# Swap by swap: designing a nanobody against a DUF2795 protein

The target is a DUF2795 domain-containing protein from Methanobacteriaceae.

Target sequence: MAVTAADVERAIRGIDFPADRNDLIQQAQNNKADSNVIDILKNLPGNQFNSPIDVSKAFGKERRMHRG

Starting nanobody, numbered sequentially along the chain: QVQLVESGGGLVQAGGSLRLSCTASGYISDDVEFAWYRQAPGKERELVAAIDSNGTPRYADSVKGRFTISRDNTKNTVSLQMDSLKPEDTAVYYCNALLYYKDSFLPEEFWGQGTQVTVSS

Here is the predicted structure of the unmutated complex.
């Protein structure tokens, strides 16, 4: 089943910035996110996020590398 | 709600040129990345070109040197100049926008309805 935007938002809800990719993954694990969501976070470009918009832009880059 | 409307498609002989335009209407955030995608029959939709809010373009290898993406922020318009067209460029071309917001983890994405480009040999 494809991972939705809502699944990703729920997975990282409550994250504190600044954060790196491992912090996002840990937050998703703490929120009991599905393994498919964890995999998407592992593949995000960049490794330093200072605010929500930095995460949003990483997702934008990922979408242009992958349609889905 | 944002709407994207493409224009400029049509039929052209190989070696010819076309210019596609896409105008965004509705509320547009200050941070928008525009792109053109294309889809030929039986193939997956593919990125052709993108241009970020700073005006920095990027291109698929198959169109580098032949296509030029540009944007006019005052008119919320993105254009694709297509030169040296080949039959392999035949596809429906779609305008795409990614809108980024300061307080959101995810971009908002919009698609146009598409415009047909047909390049005859």
């Amino acid at each position: 089943m494809a991972v939705t935007a809502a699944d990703v938002e729920r997975a990282i809800r409550g994250i504190d910035f600044p954060a790196d990719r491992n912090d996002l993954i840990q937050q998703a694990q703490n929120n009991k996110a599905d393994s498919n969501v964890i995999d998407i976070l592992k593949n995000l470009p960049g490794n330093q996020f200072n605010s929500p918009i930095d995460v949003s832009k990483a997702f934008g880059k990922e979408r242009r590398m992958h349609r889905g | 709600q944002v709407q994207l409307v493409e224009s400029g498609g049509g039929l052209v002989q190989a070696g010819g040129s076309l210019r596609l335009s896409c105008t965004a209407s509705g509320y547009i955030s200050d941070d928008v990345e525009f792109a053109w995608y294309r889809q030929a029959p039986g193939k997956e939709r593919e990125l052709v070109a993108a241009i970020d809010s700073n005006g920095t373009p990027r291109y698929a290898d198959s169109v580098k040197g032949r296509f030029t993406i540009s944007r006019d922020n005052t008119k919320n318009t993105v254009s694709l100049q297509m030169d040296s067209l080949k039959p392999e460029d035949t596809a429906v071309y779609y305008c795409n926008a990614l809108l980024y917001y300061k307080d959101s983890f995810l971009p908002e994405e919009f698609w146009g309805q598409g415009t047909q480009v047909t390049v005859s040999s």

All structures and outcomes here are computed rather than measured, so real binding may differ.

## 1. L98E

L98, in the nanobody's CDR3 loop, rests against target G60 and R64. With L98E in place, predicted affinity worsens, and the starting design stays.

The glutamate forms salt bridges with target R63 and R64, but binder Y100 loses target G60, and binder F105 loses target I15 and F17. The new charge pairing may not make up for that lost packing.

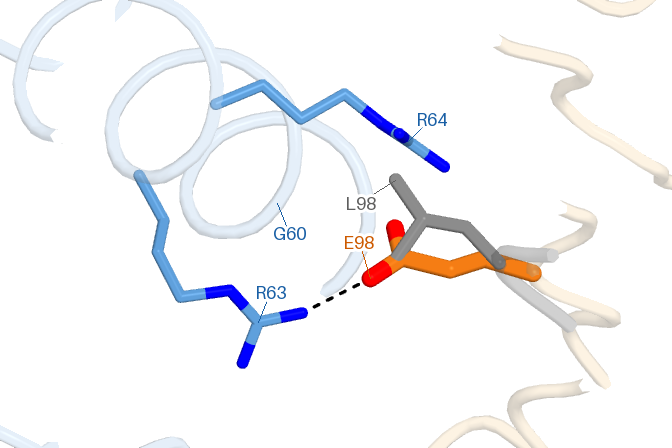
L98E beside target G60, R63 and R64, with the old side chain in gray, the new one in orange and target residues in blue. The close-ups each come from a single predicted structure, whose polar contacts are dashed; only those that persist from model to model count as bonds in the text.

## 2. S104K

S104 in CDR3 only grazes target P52, I53 and S56. If S104K is introduced, the forecast is much weaker binding, so the swap is dropped.

The nanobody can no longer be placed reliably on the target. Serine's faint contacts don't explain this, though a long, positive lysine may suit neither the loop nor a target face rich in lysine and arginine.

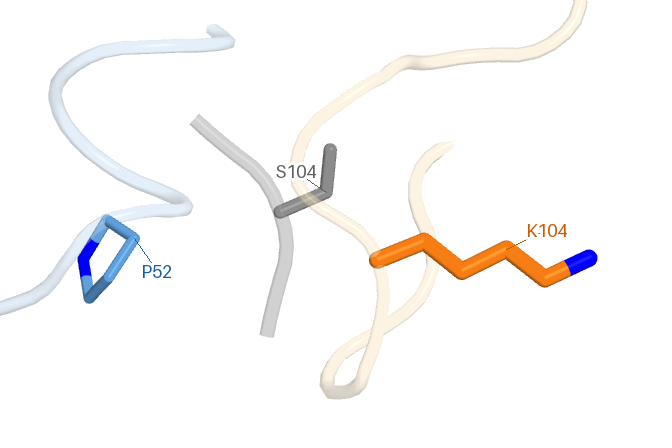
S104K, shown with target P52.

## 3. D103W

Next door in CDR3, D103 just brushes target P52. For the D103W variant, the predicted strength of binding shrinks sharply, and aspartate stays.

No convincing bound arrangement emerges. Aspartate may support the loop's shape or supply useful negative charge, or tryptophan may simply be too bulky here.

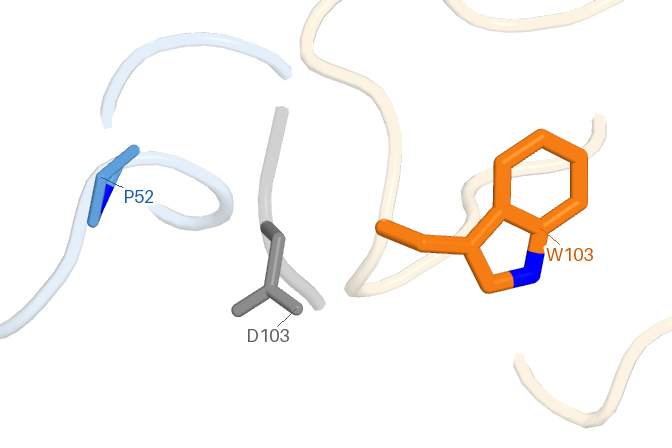
D103W, shown with target P52.

## 4. L98E/K102E/L106I

In CDR3, L98 lies against target G60 and R64, and K102 skims target P52 and I53. Binder L106 touches target A5 and F59 and has a backbone hydrogen bond with S56. Basically, L98E/K102E/L106I pushes predicted binding upward, making this the best design so far.

E98 again pairs with target R63 and R64, E102 settles against target I53, and I106 meets target A6. Since L98E alone is unfavorable, the gain probably depends on one or both of its companions.

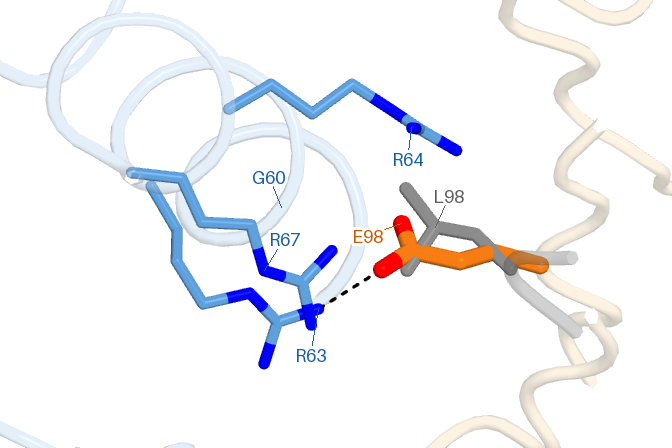
L98E among target G60, R63, R64 and R67.

## 5. F105W

F105 in CDR3 nestles among target A5, V8, E9, I12, P52, V55 and S56. After F105W, modelled affinity is far worse, so phenylalanine stays.

Tryptophan keeps the backbone hydrogen bond to target S56 but loses the packing against A5, V8 and S56. Its larger ring system probably fits this mostly nonpolar pocket less well.

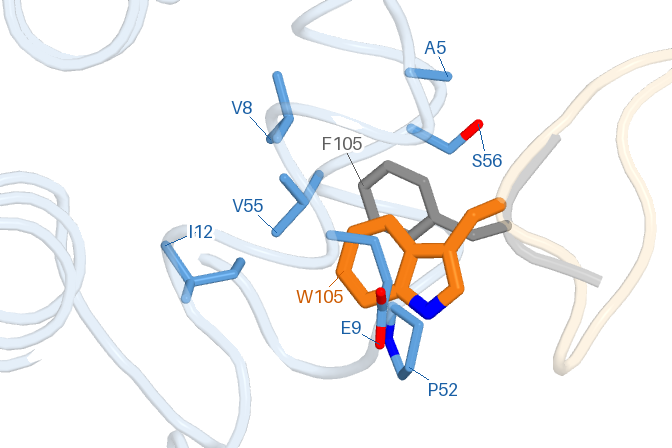
F105W among target A5, V8, E9, I12, P52, V55 and S56.

## 6. N96G/Y100Q/Y101S

In CDR3, N96 hydrogen-bonds to target R64, Y100 lies across target I53, S56 and K57, and Y101 grazes target I53. Introduce N96G/Y100Q/Y101S, and the computed verdict is severely impaired binding. The design is set aside.

Its position on the target is uncertain. Losing aromatic surface and a hydrogen-bonding side chain could both matter, as could glycine's flexibility, but the effects can't be separated.

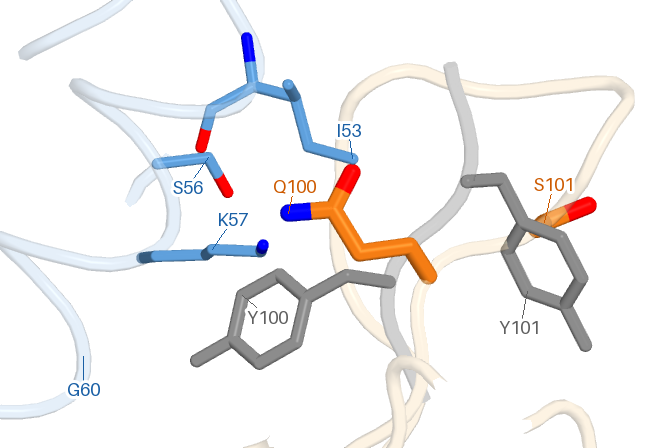
Y100Q/Y101S laid onto the earlier design's pose, with target I53, S56, K57 and G60.

## 7. R58Y/F105N/I106Y

R58 in CDR2 leans on target K61 and M65, while binder F105 fills the pocket and I106 touches target A6. For R58Y/F105N/I106Y, expected binding strength falls steeply, and none of the swaps is kept.

There is no trustworthy pose to inspect. A small, polar asparagine in a greasy pocket is a plausible cause, although either tyrosine could contribute.

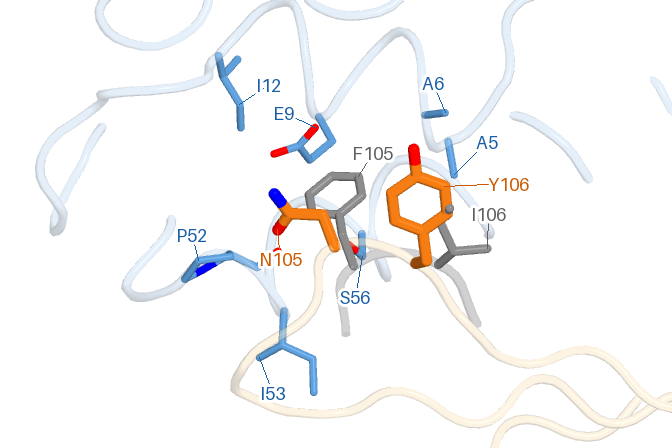
F105N/I106Y with target A5, A6, E9, I12, P52, I53 and S56.

## 8. I28L

I28 in CDR1 makes no lasting contact with the target. In short, I28L moves predicted binding up, and it joins the best design so far.

Leucine has no consistent target contact either, so the contacts don't explain the gain. An indirect effect on the shape of CDR1 is possible.

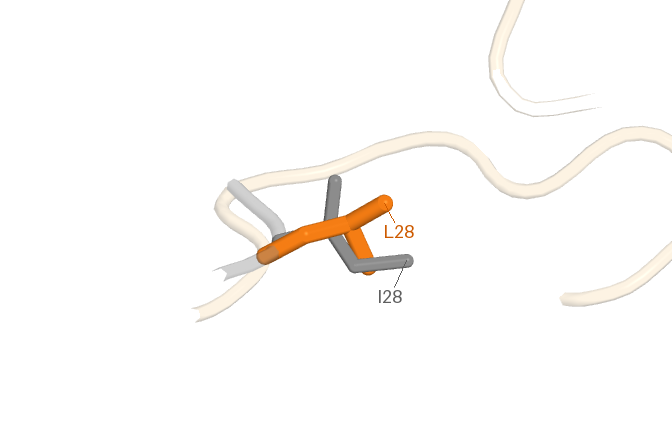
I28L, with no target residue near enough to draw.

## 9. Y100F

Y100 in CDR3 covers target I53, S56 and K57. With Y100F, predicted affinity is roughly maintained, and the best design so far is unchanged.

Phenylalanine covers the same residues, although binder E98 loses its packing against target R64. The ring appears to do the work here, with little need for the hydroxyl.

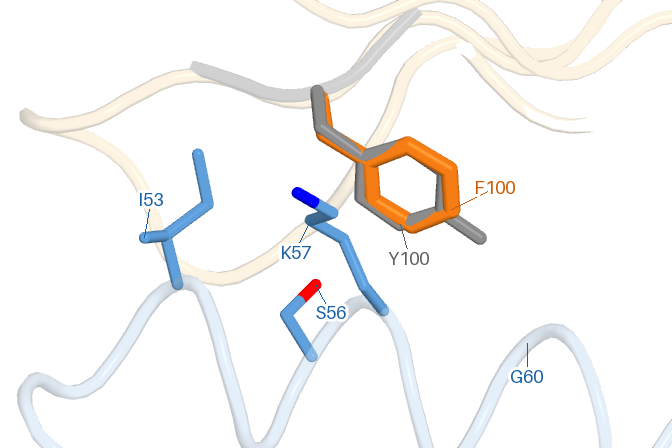
Y100F beside target I53, S56, K57 and G60.

## 10. P107Q

P107 in CDR3 makes only glancing contact with target A5, S56 and R63. If P107Q goes in, binding is expected to suffer badly, so proline stays.

Glutamine rests on target A5, but binder F105 loses that residue, and binder E98 and E102 lose their packing against target R64 and I53, respectively. Proline's rigidity probably helps hold the rest of the loop in position.

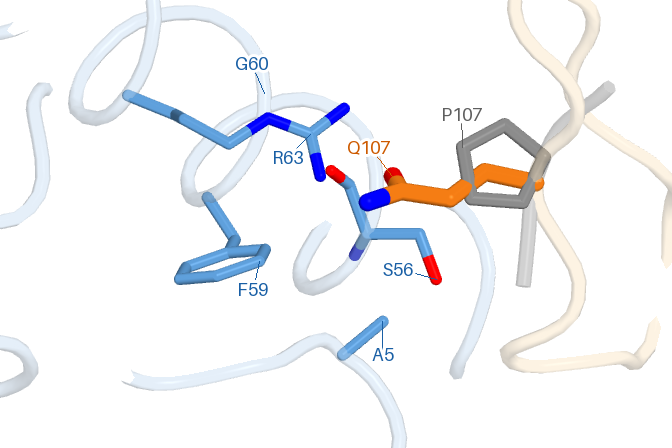
P107Q with target A5, S56, F59, G60 and R63.

## 11. E33D/D52W/F105G

E33 in CDR1 forms salt bridges with target K61 and R64, D52 in CDR2 pairs with target K61, and binder F105 occupies the pocket. For E33D/D52W/F105G, computed binding strength plunges, and the design is discarded.

No dependable pose is found. Glycine would leave the pocket empty and tryptophan would remove a charge pair, but neither can be singled out.

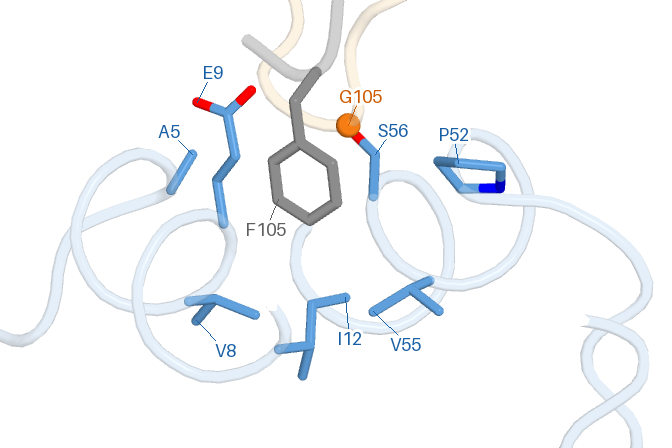
F105G laid onto the earlier design's pose, among target A5, V8, E9, I12, P52, V55 and S56.

## 12. F34I/A35D/I106P

F34 and A35 in CDR1 hardly reach target R64, while I106 in CDR3 sits against target A6. Put simply, F34I/A35D/I106P drives predicted binding far down, and the swaps are dropped.

The complex has no clear arrangement. The CDR1 swaps might disturb the nanobody's own packing, or the new proline might distort the backbone next to binder F105.

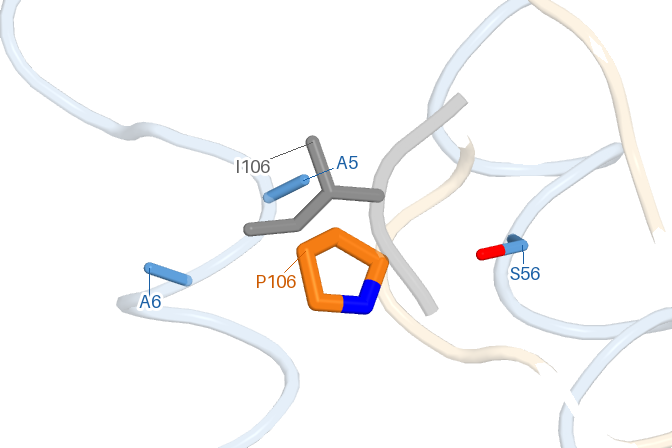
I106P near target A5, A6 and S56.

## 13. N96D/E98K/I106W

Binder N96 hydrogen-bonds to target R64, binder E98 pairs with target R63, R64 and R67, and binder I106 touches target A6. With N96D/E98K/I106W, modelled affinity worsens greatly, and nothing carries forward.

The new contacts are too uncertain to read. Repulsion between K98 and the target's arginines is a likely contributor, though the other swaps may share the blame.

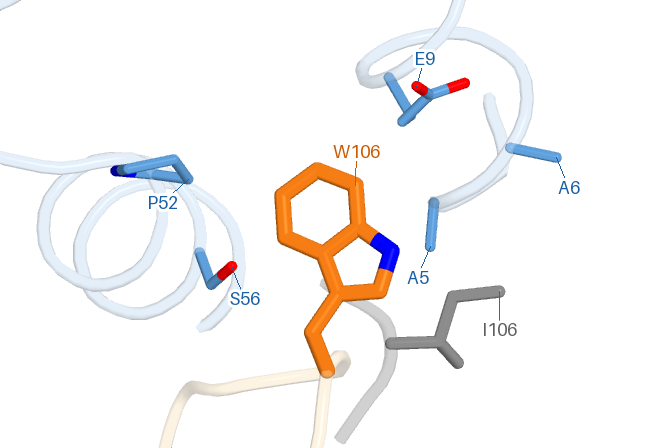
I106W with target A5, A6, E9, P52 and S56.

## 14. D31F/Y101A/I106V

D31 in CDR1 forms a salt bridge with target K57. In CDR3, Y101 brushes target I53 and I106 meets target A6. If D31F/Y101A/I106V is introduced, the prediction is a large loss of binding, so the design is left behind.

Its placement is unresolved. Removing the salt bridge while trimming the CDR3 side chains may cost both attraction and loop support.

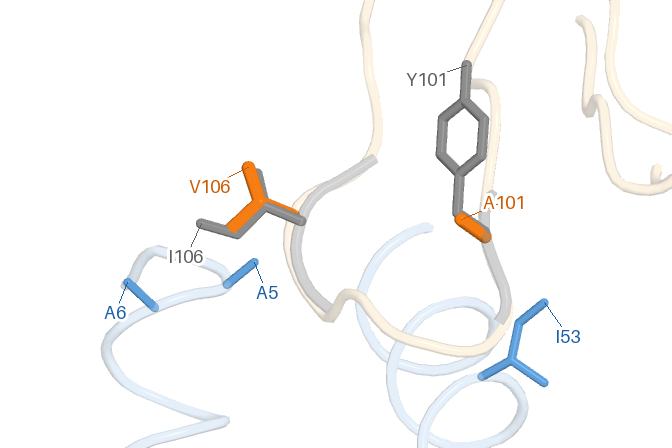
Y101A/I106V with target A5, A6 and I53.

## 15. F34Y

F34 in CDR1 has only a faint contact with target R64. For the F34Y variant, predicted binding strength persists at about the same level, and the swap is not adopted.

Tyrosine's contact is just as faint, which suggests that the added hydroxyl is tolerated but offers the interface little.

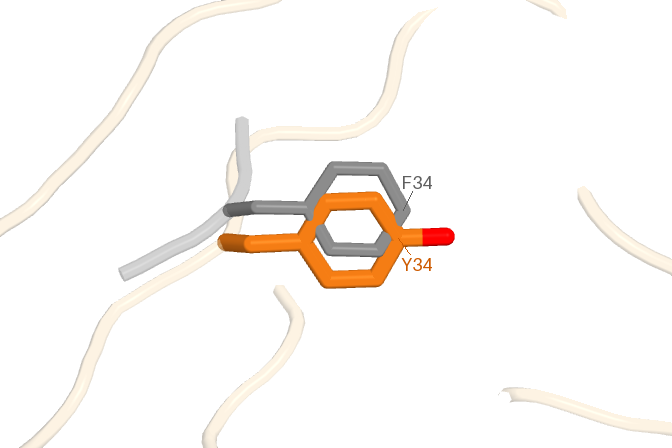
F34Y, with no target residue close enough to show.

## 16. E98D/F105M/I106T

In CDR3, E98 pairs with target R63, R64 and R67, F105 fills the pocket, and I106 touches target A6. Overall, E98D/F105M/I106T sends expected binding sharply downward, and the best design so far stands.

The shorter D98 keeps target R63 and R64 but misses R67. M105 gains target F17 while losing A5, V8 and S56, backbone hydrogen bond included, and T106 shifts to target A5. Shorter reach and a poorer pocket fit may both contribute.

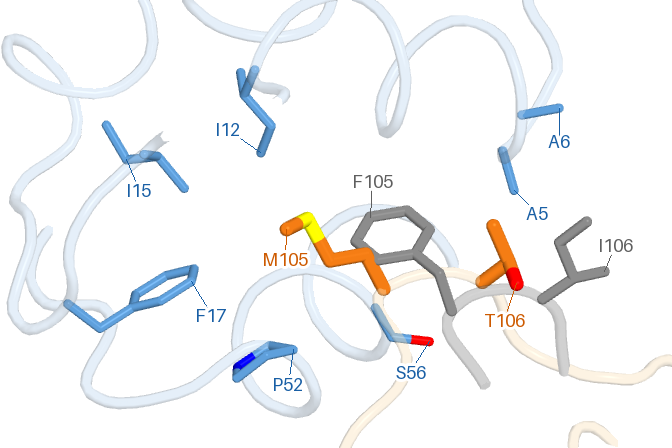
F105M/I106T with target A5, A6, I12, I15, F17, P52 and S56.

## 17. E33D/Y100F/E109F

E33 in CDR1 pairs with target K61 and R64. In CDR3, Y100 covers target I53, S56 and K57, and E109 forms a salt bridge with target R67. With E33D/Y100F/E109F, predicted affinity improves, and all three swaps carry forward.

D33 keeps the salt bridge to target R64 but gives up K61, F100 preserves tyrosine's contacts, and F109 trades its salt bridge for packing against target R63. Arginine offers a broad surface for an aromatic ring, which may repay the lost charge pairs. Y100F alone is about neutral, so the gain likely involves E33D, E109F or the combination.

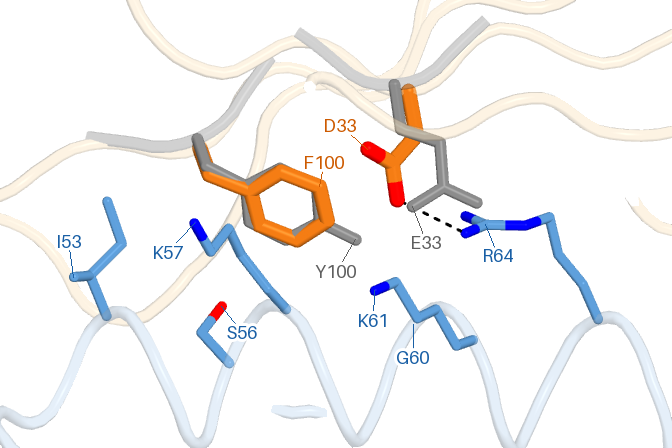
E33D/Y100F with target I53, S56, K57, G60, K61 and R64.

## 18. I106L

I106 in CDR3 now touches target A5 and A6. Basically, I106L, which restores the starting residue, pushes predicted binding downward, so isoleucine stays.

Leucine touches the same residues, but neighboring binder F105 loses its packing against target A5, V8 and S56 while gaining F17. Isoleucine branches closer to the backbone, which may help seat that ring. This also suggests that L106I contributes to the gain in design 4.

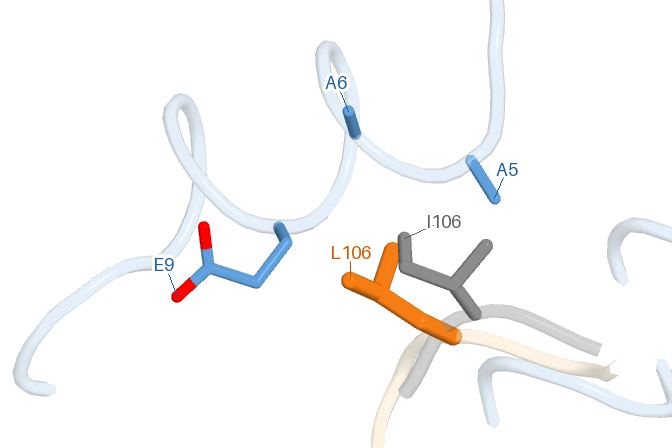
I106L beside target A5, A6 and E9.

## What this target wants from a binder

The best design overall is design 17, with far stronger predicted binding than the start and a confidently modelled interface. It carries I28L/E33D/L98E/Y100F/K102E/L106I/E109F.

Final sequence: QVQLVESGGGLVQAGGSLRLSCTASGYLSDDVDFAWYRQAPGKERELVAAIDSNGTPRYADSVKGRFTISRDNTKNTVSLQMDSLKPEDTAVYYCNAELFYEDSFIPEFFWGQGTQVTVSS

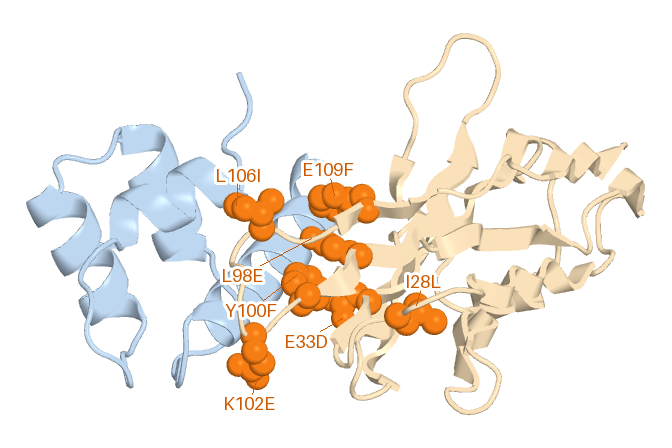
The whole final complex, with the target in pale blue, the binder in pale orange and side chains that differ from the start as orange spheres.

The predictions favor phenylalanine at binder position 105, in the pocket lined by target A5, V8, E9, I12, P52, V55 and S56. Isoleucine at 106 and proline at 107 appear to support it. Binder position 100 suits an aromatic ring, either tyrosine or phenylalanine, over target I53, S56 and K57.

Along the target's positive helix, they favor acidic partners: binder D31 for target K57, D52 for K61, D33 for R64, and E98 for R63 and R64. Salt bridges are no guarantee, though. L98E alone lowers predicted binding, and the best design has a phenylalanine at 109 in place of a paired glutamate.

The predictions argue against tryptophan at binder positions 103 or 105, lysine at 104 and glutamine at 107, so even light-contact CDR3 positions deserve care. Designs that put a nonaromatic residue at 105 or a positive charge at 98 also fare poorly, although those swaps appear only alongside others.